The target, a UrcA family protein from Alphaproteobacteria: MLRSIIAAAAFTALAAPAFASNSYTFETVNPVSEKRVVAESVVWSCEGTTCTAELDRKAPTVRICKKIAKEVGELSALRNTKSELTAEQLTECNTAARK

The starting design, a 94-residue minibinder: SAEERMRRKVRRVANEFERRMEKIIEKYGGSENAREKKKALKRQLKELKEKGGNPVTLSRTLQAIAKTIDQIENPKLKERLMELLKEAVRKISQ

Predicted complex (target, then binder):
Amino acid sequence: MLRSIIAAAAFTALAAPAFASNSYTFETVNPVSEKRVVAESVVWSCEGTTCTAELDRKAPTVRICKKIAKEVGELSALRNTKSELTAEQLTECNTAARK
Amino acid sequence: SAEERMRRKVRRVANEFERRMEKIIEKYGGSENAREKKKALKRQLKELKEKGGNPVTLSRTLQAIAKTIDQIENPKLKERLMELLKEAVRKISQ
């Protein structure tokens, strides 16, 4: 237990869950060629088909999804740490996808 | 070096952003909110030019710029500056 001085670091972990609820990930059907994309008034960091950002929204929604899809094309996922869009929601989202 | 090449590219893009930002704000901005955010953006653009060759600093500063633009109350000004940011990010990523 003394080797686990990490217990003191647990206090910083309390802050992390709050920011984790604002941590968003979207995945695209096709690879994103740019390392950085602007969508939903934030800059997303992208690698392959996965993009991440901090977004000040309580939960992912079809409206948010549509706004992202207009910028980057079809999405295969949109989530934060607490929830994720369903397949039905993604289908509706992708009606707005660029091309 | 790769960092030096990136810093020069980032500096060129940031200078163009600032020039176009000034014209857009002259057209749409006159409020205290717009003047305050312009000052913040100029500071952030300075940091971008000086440290944008470092990938961590580049990302952090671009995210701060996006946040500052999002805090602009005038919706037309916000929209125009966000589009300008989209162009800048694309150029840096090419």

The site centers on the target's strand residues R36, V38 and V43, together with S41 in a loop, E71 in a helix and nearby E34. The binder meets it with helices 3 and 4. Each trial changes the parent, meaning the best binder so far. All structures and binding effects here are computed, not measured.

## Trial 1: V89A

The binder's V89, on helix 4, rests against the target's R36 and V38. Gain, loss or no change from V89A?

A predicted loss, so the parent stays. The variant has no reliable placement on the target. Alanine is probably too small to fill the space that valine occupies.

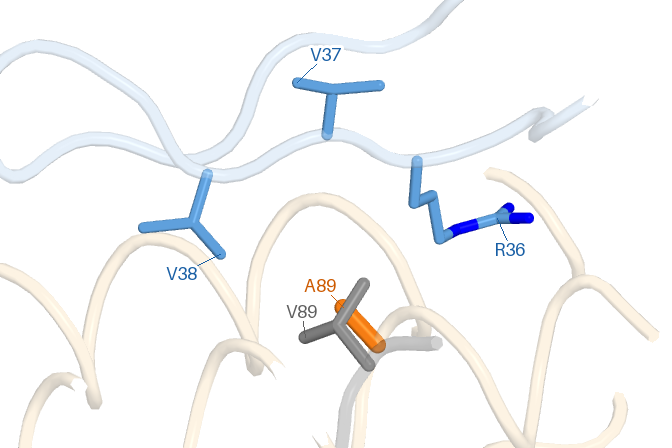
V89A near target R36, V37 and V38, with the old side chain gray, the new one orange and target residues blue. Here and below, any dashes link polar atoms that lie close in one sampled model; the discussion ignores those that don't recur across predictions.

## Trial 2: S59N, A66M, M82F

On helix 3, S59 hydrogen-bonds to target R36, and A66 grazes target S41, V42 and V43. On helix 4, M82 lies against target V38 and S41. Does a variant with S59N, A66M and M82F bind better or worse than the parent?

Far worse, by prediction, and no trustworthy bound structure emerges. The larger side chains at 66 and 82 may crowd the interface, though the three effects cannot be separated.

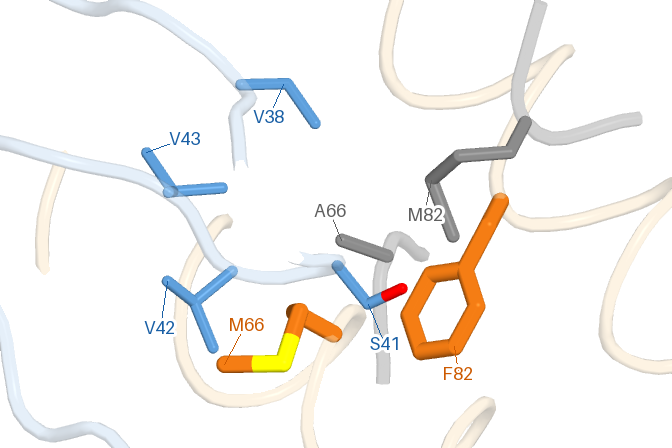
A66M and M82F with target V38, S41, V42 and V43.

## Trial 3: M82Y, K86Y, V89D

The binder's M82, K86 and V89 all meet target V38 from helix 4. M82 also touches target S41, V89 touches target R36, and K86 forms a salt bridge with target E71. Do M82Y, K86Y and V89D make a better, worse or equivalent binder?

A much worse one in the prediction, with no dependable docking. Losing the salt bridge and putting a charge beside a hydrophobic valine are both plausible causes.

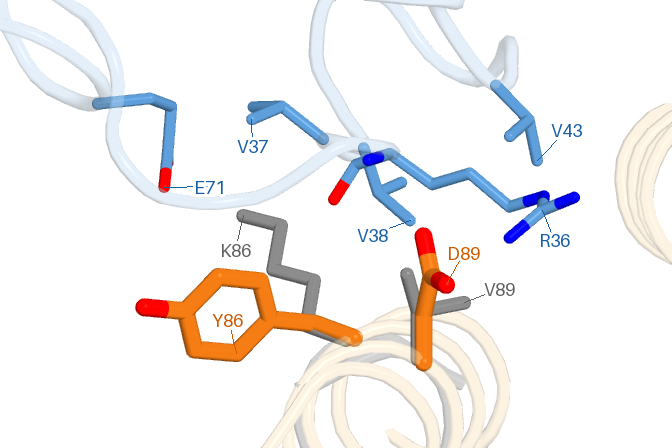
K86Y and V89D laid onto the parent's pose, with target R36, V38, V43 and E71.

## Trial 4: P55L

P55, on binder helix 3, only brushes the target's R36. Does P55L outperform the parent at binding?

No, it is predicted to underperform. Leucine makes the same faint contact, so the contacts do not explain the drop.

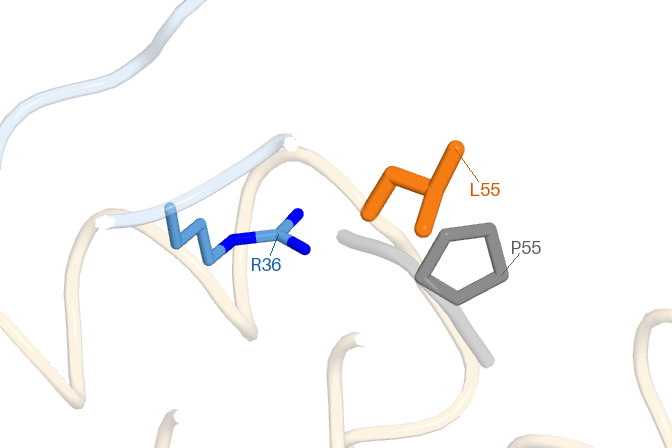
P55L beside target R36.

## Trial 5: L62M, Q63M, D70G

Along helix 3, L62 lightly touches target R36 and V43, Q63 leans on target V43, and D70 touches and hydrogen-bonds to target S41. Can L62M, Q63M and D70G be regarded as beneficial for engaging the target?

No, they are computed to be highly detrimental, and the binder's position becomes uncertain. Glycine has no side chain to bond with S41 and tends to loosen helices, though either methionine could also contribute.

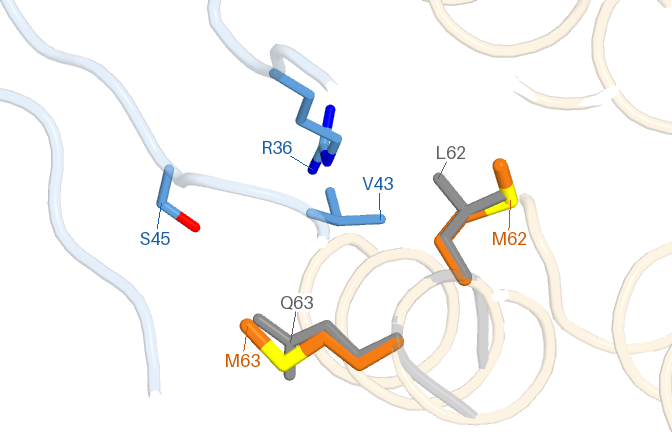
Q63M and L62M laid onto the parent's pose, with target R36, V43 and S45.

## Trial 6: S93Y

S93, near the end of binder helix 4, sits against the target's E34. How does S93Y change affinity?

It raises the predicted affinity, and this variant becomes the parent. Y93 lies against target R36, while the binder's L58 loses its contact with that arginine and S59 loses its hydrogen bond to it. An aromatic ring offers arginine a broad, electron-rich surface, which may outweigh those losses.

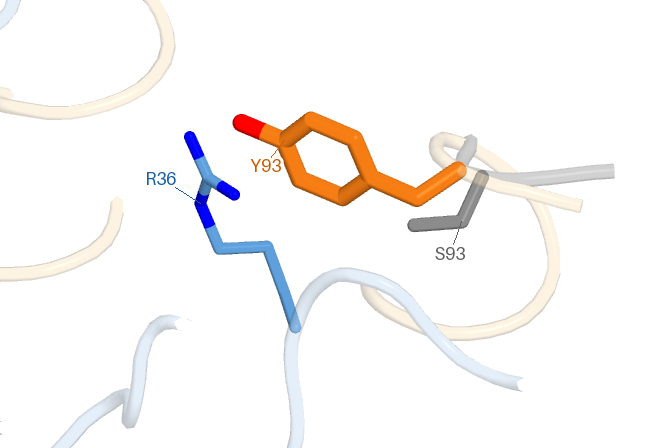
S93Y beside target R36, with the old binder laid onto the new pose.

## Trial 7: V56L, M82Q, R90V

V56, on helix 3, has no lasting contact with the target. On helix 4, M82 meets target V38 and S41, and R90 grazes target E34. Gain, loss or no change from V56L, M82Q and R90V?

A large predicted loss, without a reliable bound arrangement. Polar glutamine may suit the surface around V38 less well than methionine, but it is not tested alone.

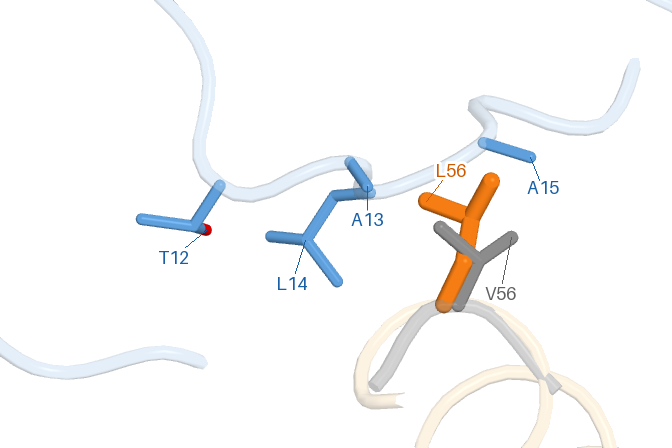
V56L laid onto the parent's pose, with target T12, A13, L14 and A15.

## Trial 8: E22D, T61I, L85F

E22 on helix 1 and T61 on helix 3 make no consistent target contact, while L85 on helix 4 touches target V38. With E22D, T61I and L85F, is binding better or worse than the parent's?

Better; predicted binding improves, and all three changes carry forward. F85 reaches both V38 and V43 of the target, while D22 and I61 stay out of the interface. A ring spanning two hydrophobic valines is an appealing explanation, although the other changes could help through the binder's fold.

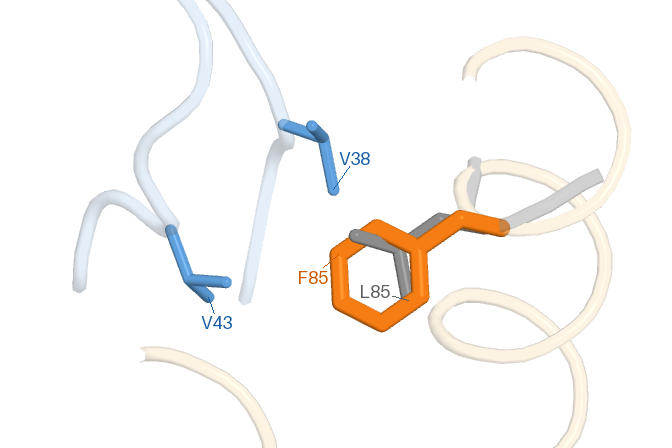
L85F with target V38 and V43.

## Trial 9: D70T

The binder's D70 sits against target S41 and hydrogen-bonds to it. Does D70T give a better, worse or equivalent binder?

A far worse binder, as modelled. T70 loses the bond and scarcely reaches S41. Threonine can form hydrogen bonds, but it probably lacks the reach and charge that suit aspartate to this loop.

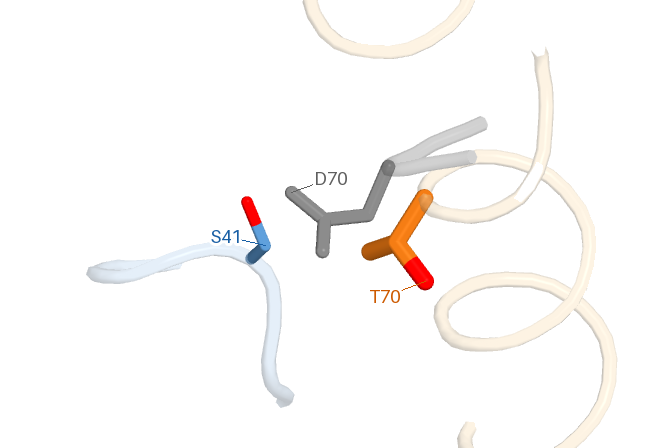
D70T beside target S41.

## Trial 10: N33Q, A88G, Y93S

Neither N33 on helix 2 nor A88 on helix 4 keeps contact with the target, whereas Y93 rests on target R36. Does the variant with N33Q, A88G and Y93S outperform the parent?

No, it is predicted to underperform badly. The binder shifts, with S93 still touching R36 and neither Q33 nor G88 joining the interface. Losing the ring probably matters, and glycine may also weaken helix 4.

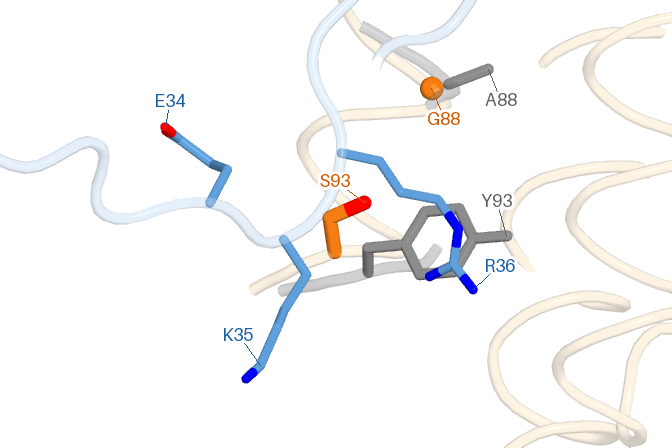
Y93S and A88G with target E34, K35 and R36.

## Trial 11: L62Q, Q63M, D70G

In this parent, L62 skims target V43, while Q63 lies against that valine and hydrogen-bonds to its backbone. D70 bonds to target S41. Are L62Q, Q63M and D70G beneficial for engaging the target?

No, the prediction finds them very detrimental and cannot place the binder with confidence. Q63M and D70G, shared with trial 5, each remove a hydrogen-bonding group. That may explain both results, without singling out either change.

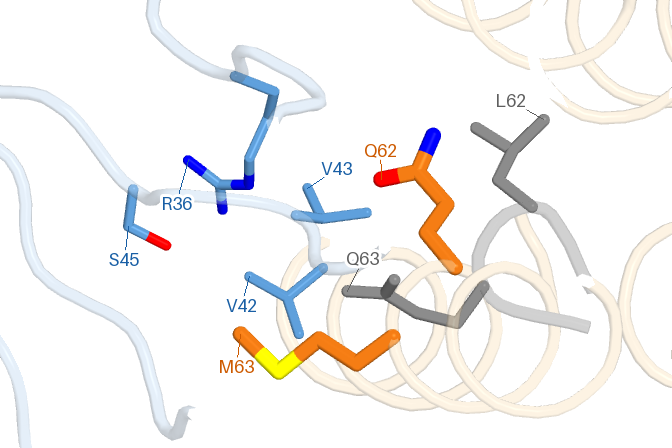
Q63M and L62Q with target R36, V42, V43 and S45.

## Trial 12: E26K

E26, on binder helix 1, has no regular partner on the target. How does E26K change affinity?

It leaves predicted affinity about the same, and the parent is kept. K26 finds no partner either, so the reversed charge is probably too distant to matter.

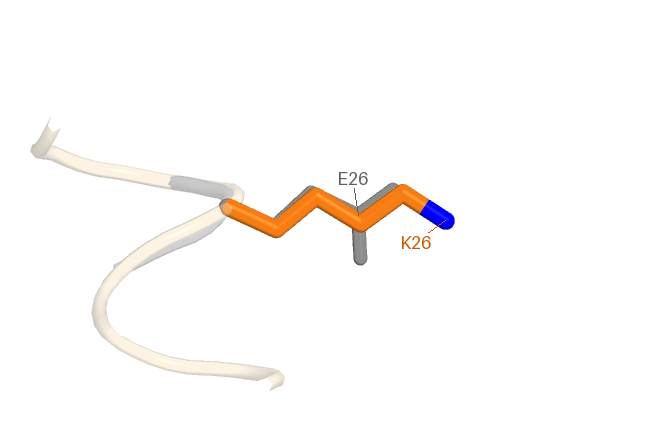
E26K, with no target residue close enough to draw.

## Trial 13: Y93N

The binder's Y93 lies against the target's R36. Gain, loss or no change from Y93N?

A large computed loss. N93 touches target E34 and hydrogen-bonds to the backbone of R36. The binder's L58 and S59 regain their contacts with R36, but its Q63 loses the bond to the backbone of target V43. The added contacts apparently cannot replace the ring and that bond.

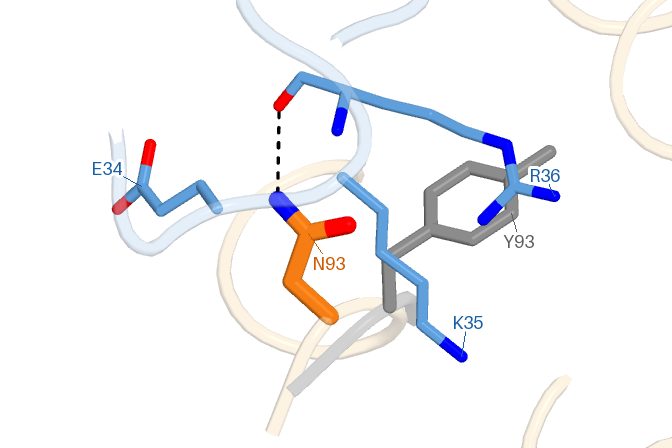
Y93N with target E34, K35 and R36.

## Trial 14: V89Y

The parent's V89 nestles against target V38. Does V89Y bind better or worse?

Much worse; predicted binding drops sharply, leaving no credible bound pose. Tyrosine is probably too bulky. Since alanine also loses ground, this position seems to need something close to valine's size.

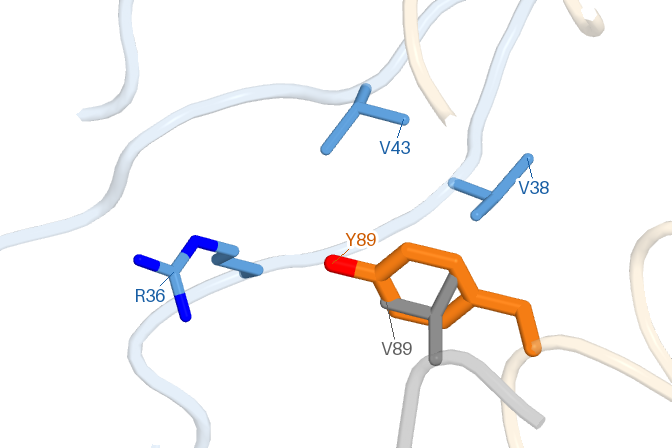
V89Y with target R36, V38 and V43.

## Trial 15: D22L, V56E, Y93S

The binder's D22 and V56 lack stable target contacts, and its Y93 meets target R36. Do D22L, V56E and Y93S yield a better, worse or equivalent binder?

A worse one, by prediction. The pose shifts and S93 touches target E34, while L22 and E56 remain unengaged. Target R36 gains contact with the binder's L58 and hydrogen bonds to its S59 and P55 backbone, but binder Q63 loses its bond to target V43. The resemblance to trial 13 suggests that the tyrosine helps set how the binder sits.

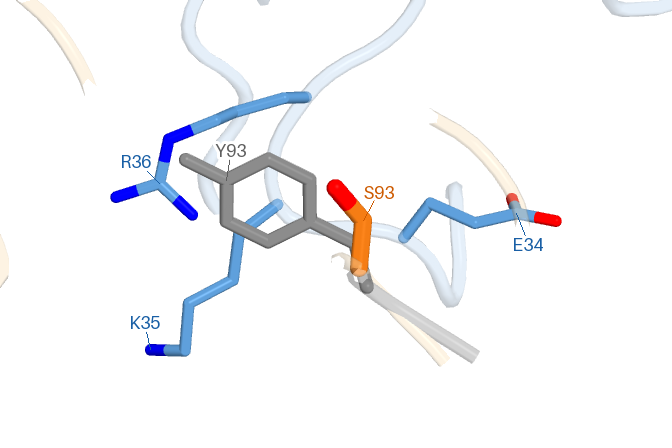
Y93S with target E34, K35 and R36, the old binder laid onto the new pose.

## Trial 16: S59D

S59, on helix 3, has no persistent target contact in this parent. Does S59D outperform the parent at binding?

Yes, it is predicted to, and it becomes the new parent. D59 forms a salt bridge with target R36. The carboxylate probably adds charge attraction that serine cannot offer, while the binder's Y93 stays against the same arginine.

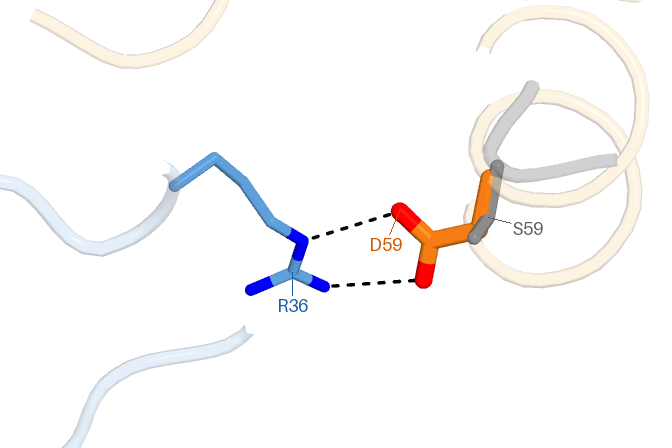
S59D beside target R36.

## Trial 17: A66Q

A66, on binder helix 3, makes glancing contact with target S41 and V42. Can A66Q be regarded as beneficial?

No, it is computed to be strongly detrimental, and the binder has no clear placement. Alanine's light contact may reflect a narrow gap with no room for a long side chain, which would also fit the variant carrying A66M in trial 2.

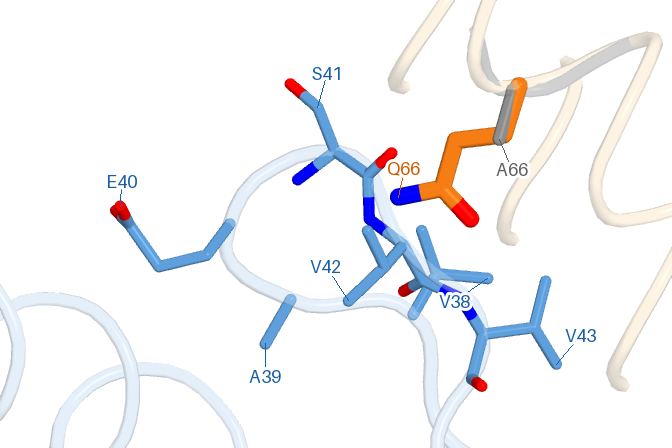
A66Q laid onto the parent's pose, with target residues V38 through V43.

## Trial 18: D70I

The binder's D70 still touches and hydrogen-bonds to target S41. How does D70I change affinity?

It lowers predicted affinity greatly, so the parent stays. I70 keeps the contact with S41 but cannot form the bond. Together with D70T, this suggests that the polar interaction matters more than simply filling the space.

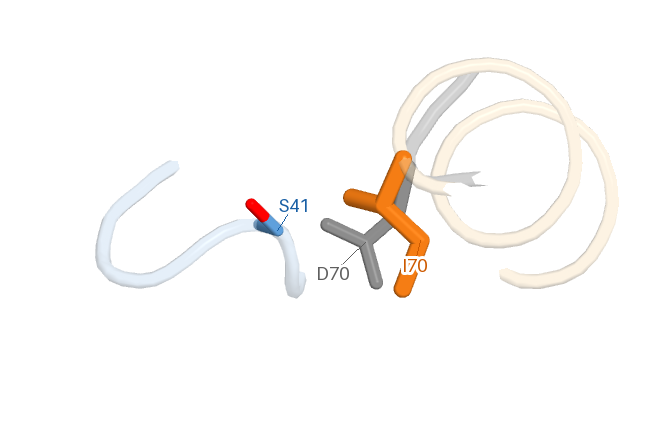
D70I beside target S41.

## What does this target want from a binder?

The best design comes from trial 16. It carries E22D, S59D, T61I, L85F and S93Y, has a confidently modelled interface, and is predicted to bind far better than the start.

Its sequence: SAEERMRRKVRRVANEFERRMDKIIEKYGGSENAREKKKALKRQLKELKEKGGNPVTLDRILQAIAKTIDQIENPKLKERLMELFKEAVRKIYQ

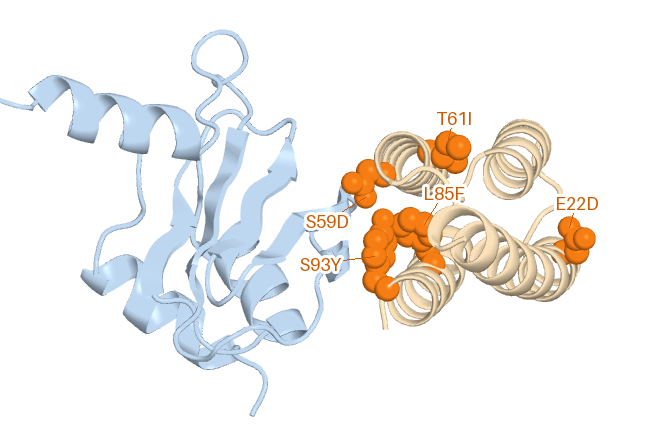
The final complex, with the target pale blue, the binder pale orange and side chains that differ from the start as orange spheres.

At the target's R36, the predictions favor an aspartate at binder position 59 for a salt bridge and a tyrosine at 93 for broad contact. Each helps as a single change. Over the target's V38 and V43, they favor fitted hydrophobic side chains: valine at 89 and probably phenylalanine at 85, which arrives with two other changes. At the target's S41, they favor the hydrogen-bonding aspartate at 70.

The best design also keeps Q63 bonded to the backbone of target V43, M82 against target S41 and K86 paired with target E71, although these three are only changed in groups. The binder's E83 lies near the like-charged E71, a possible repulsion that goes untested.

The predictions disfavor long side chains at 66, a much smaller or larger residue at 89, leucine in place of the binder's P55, and giving up either the carboxylate at 70 or the ring at 93.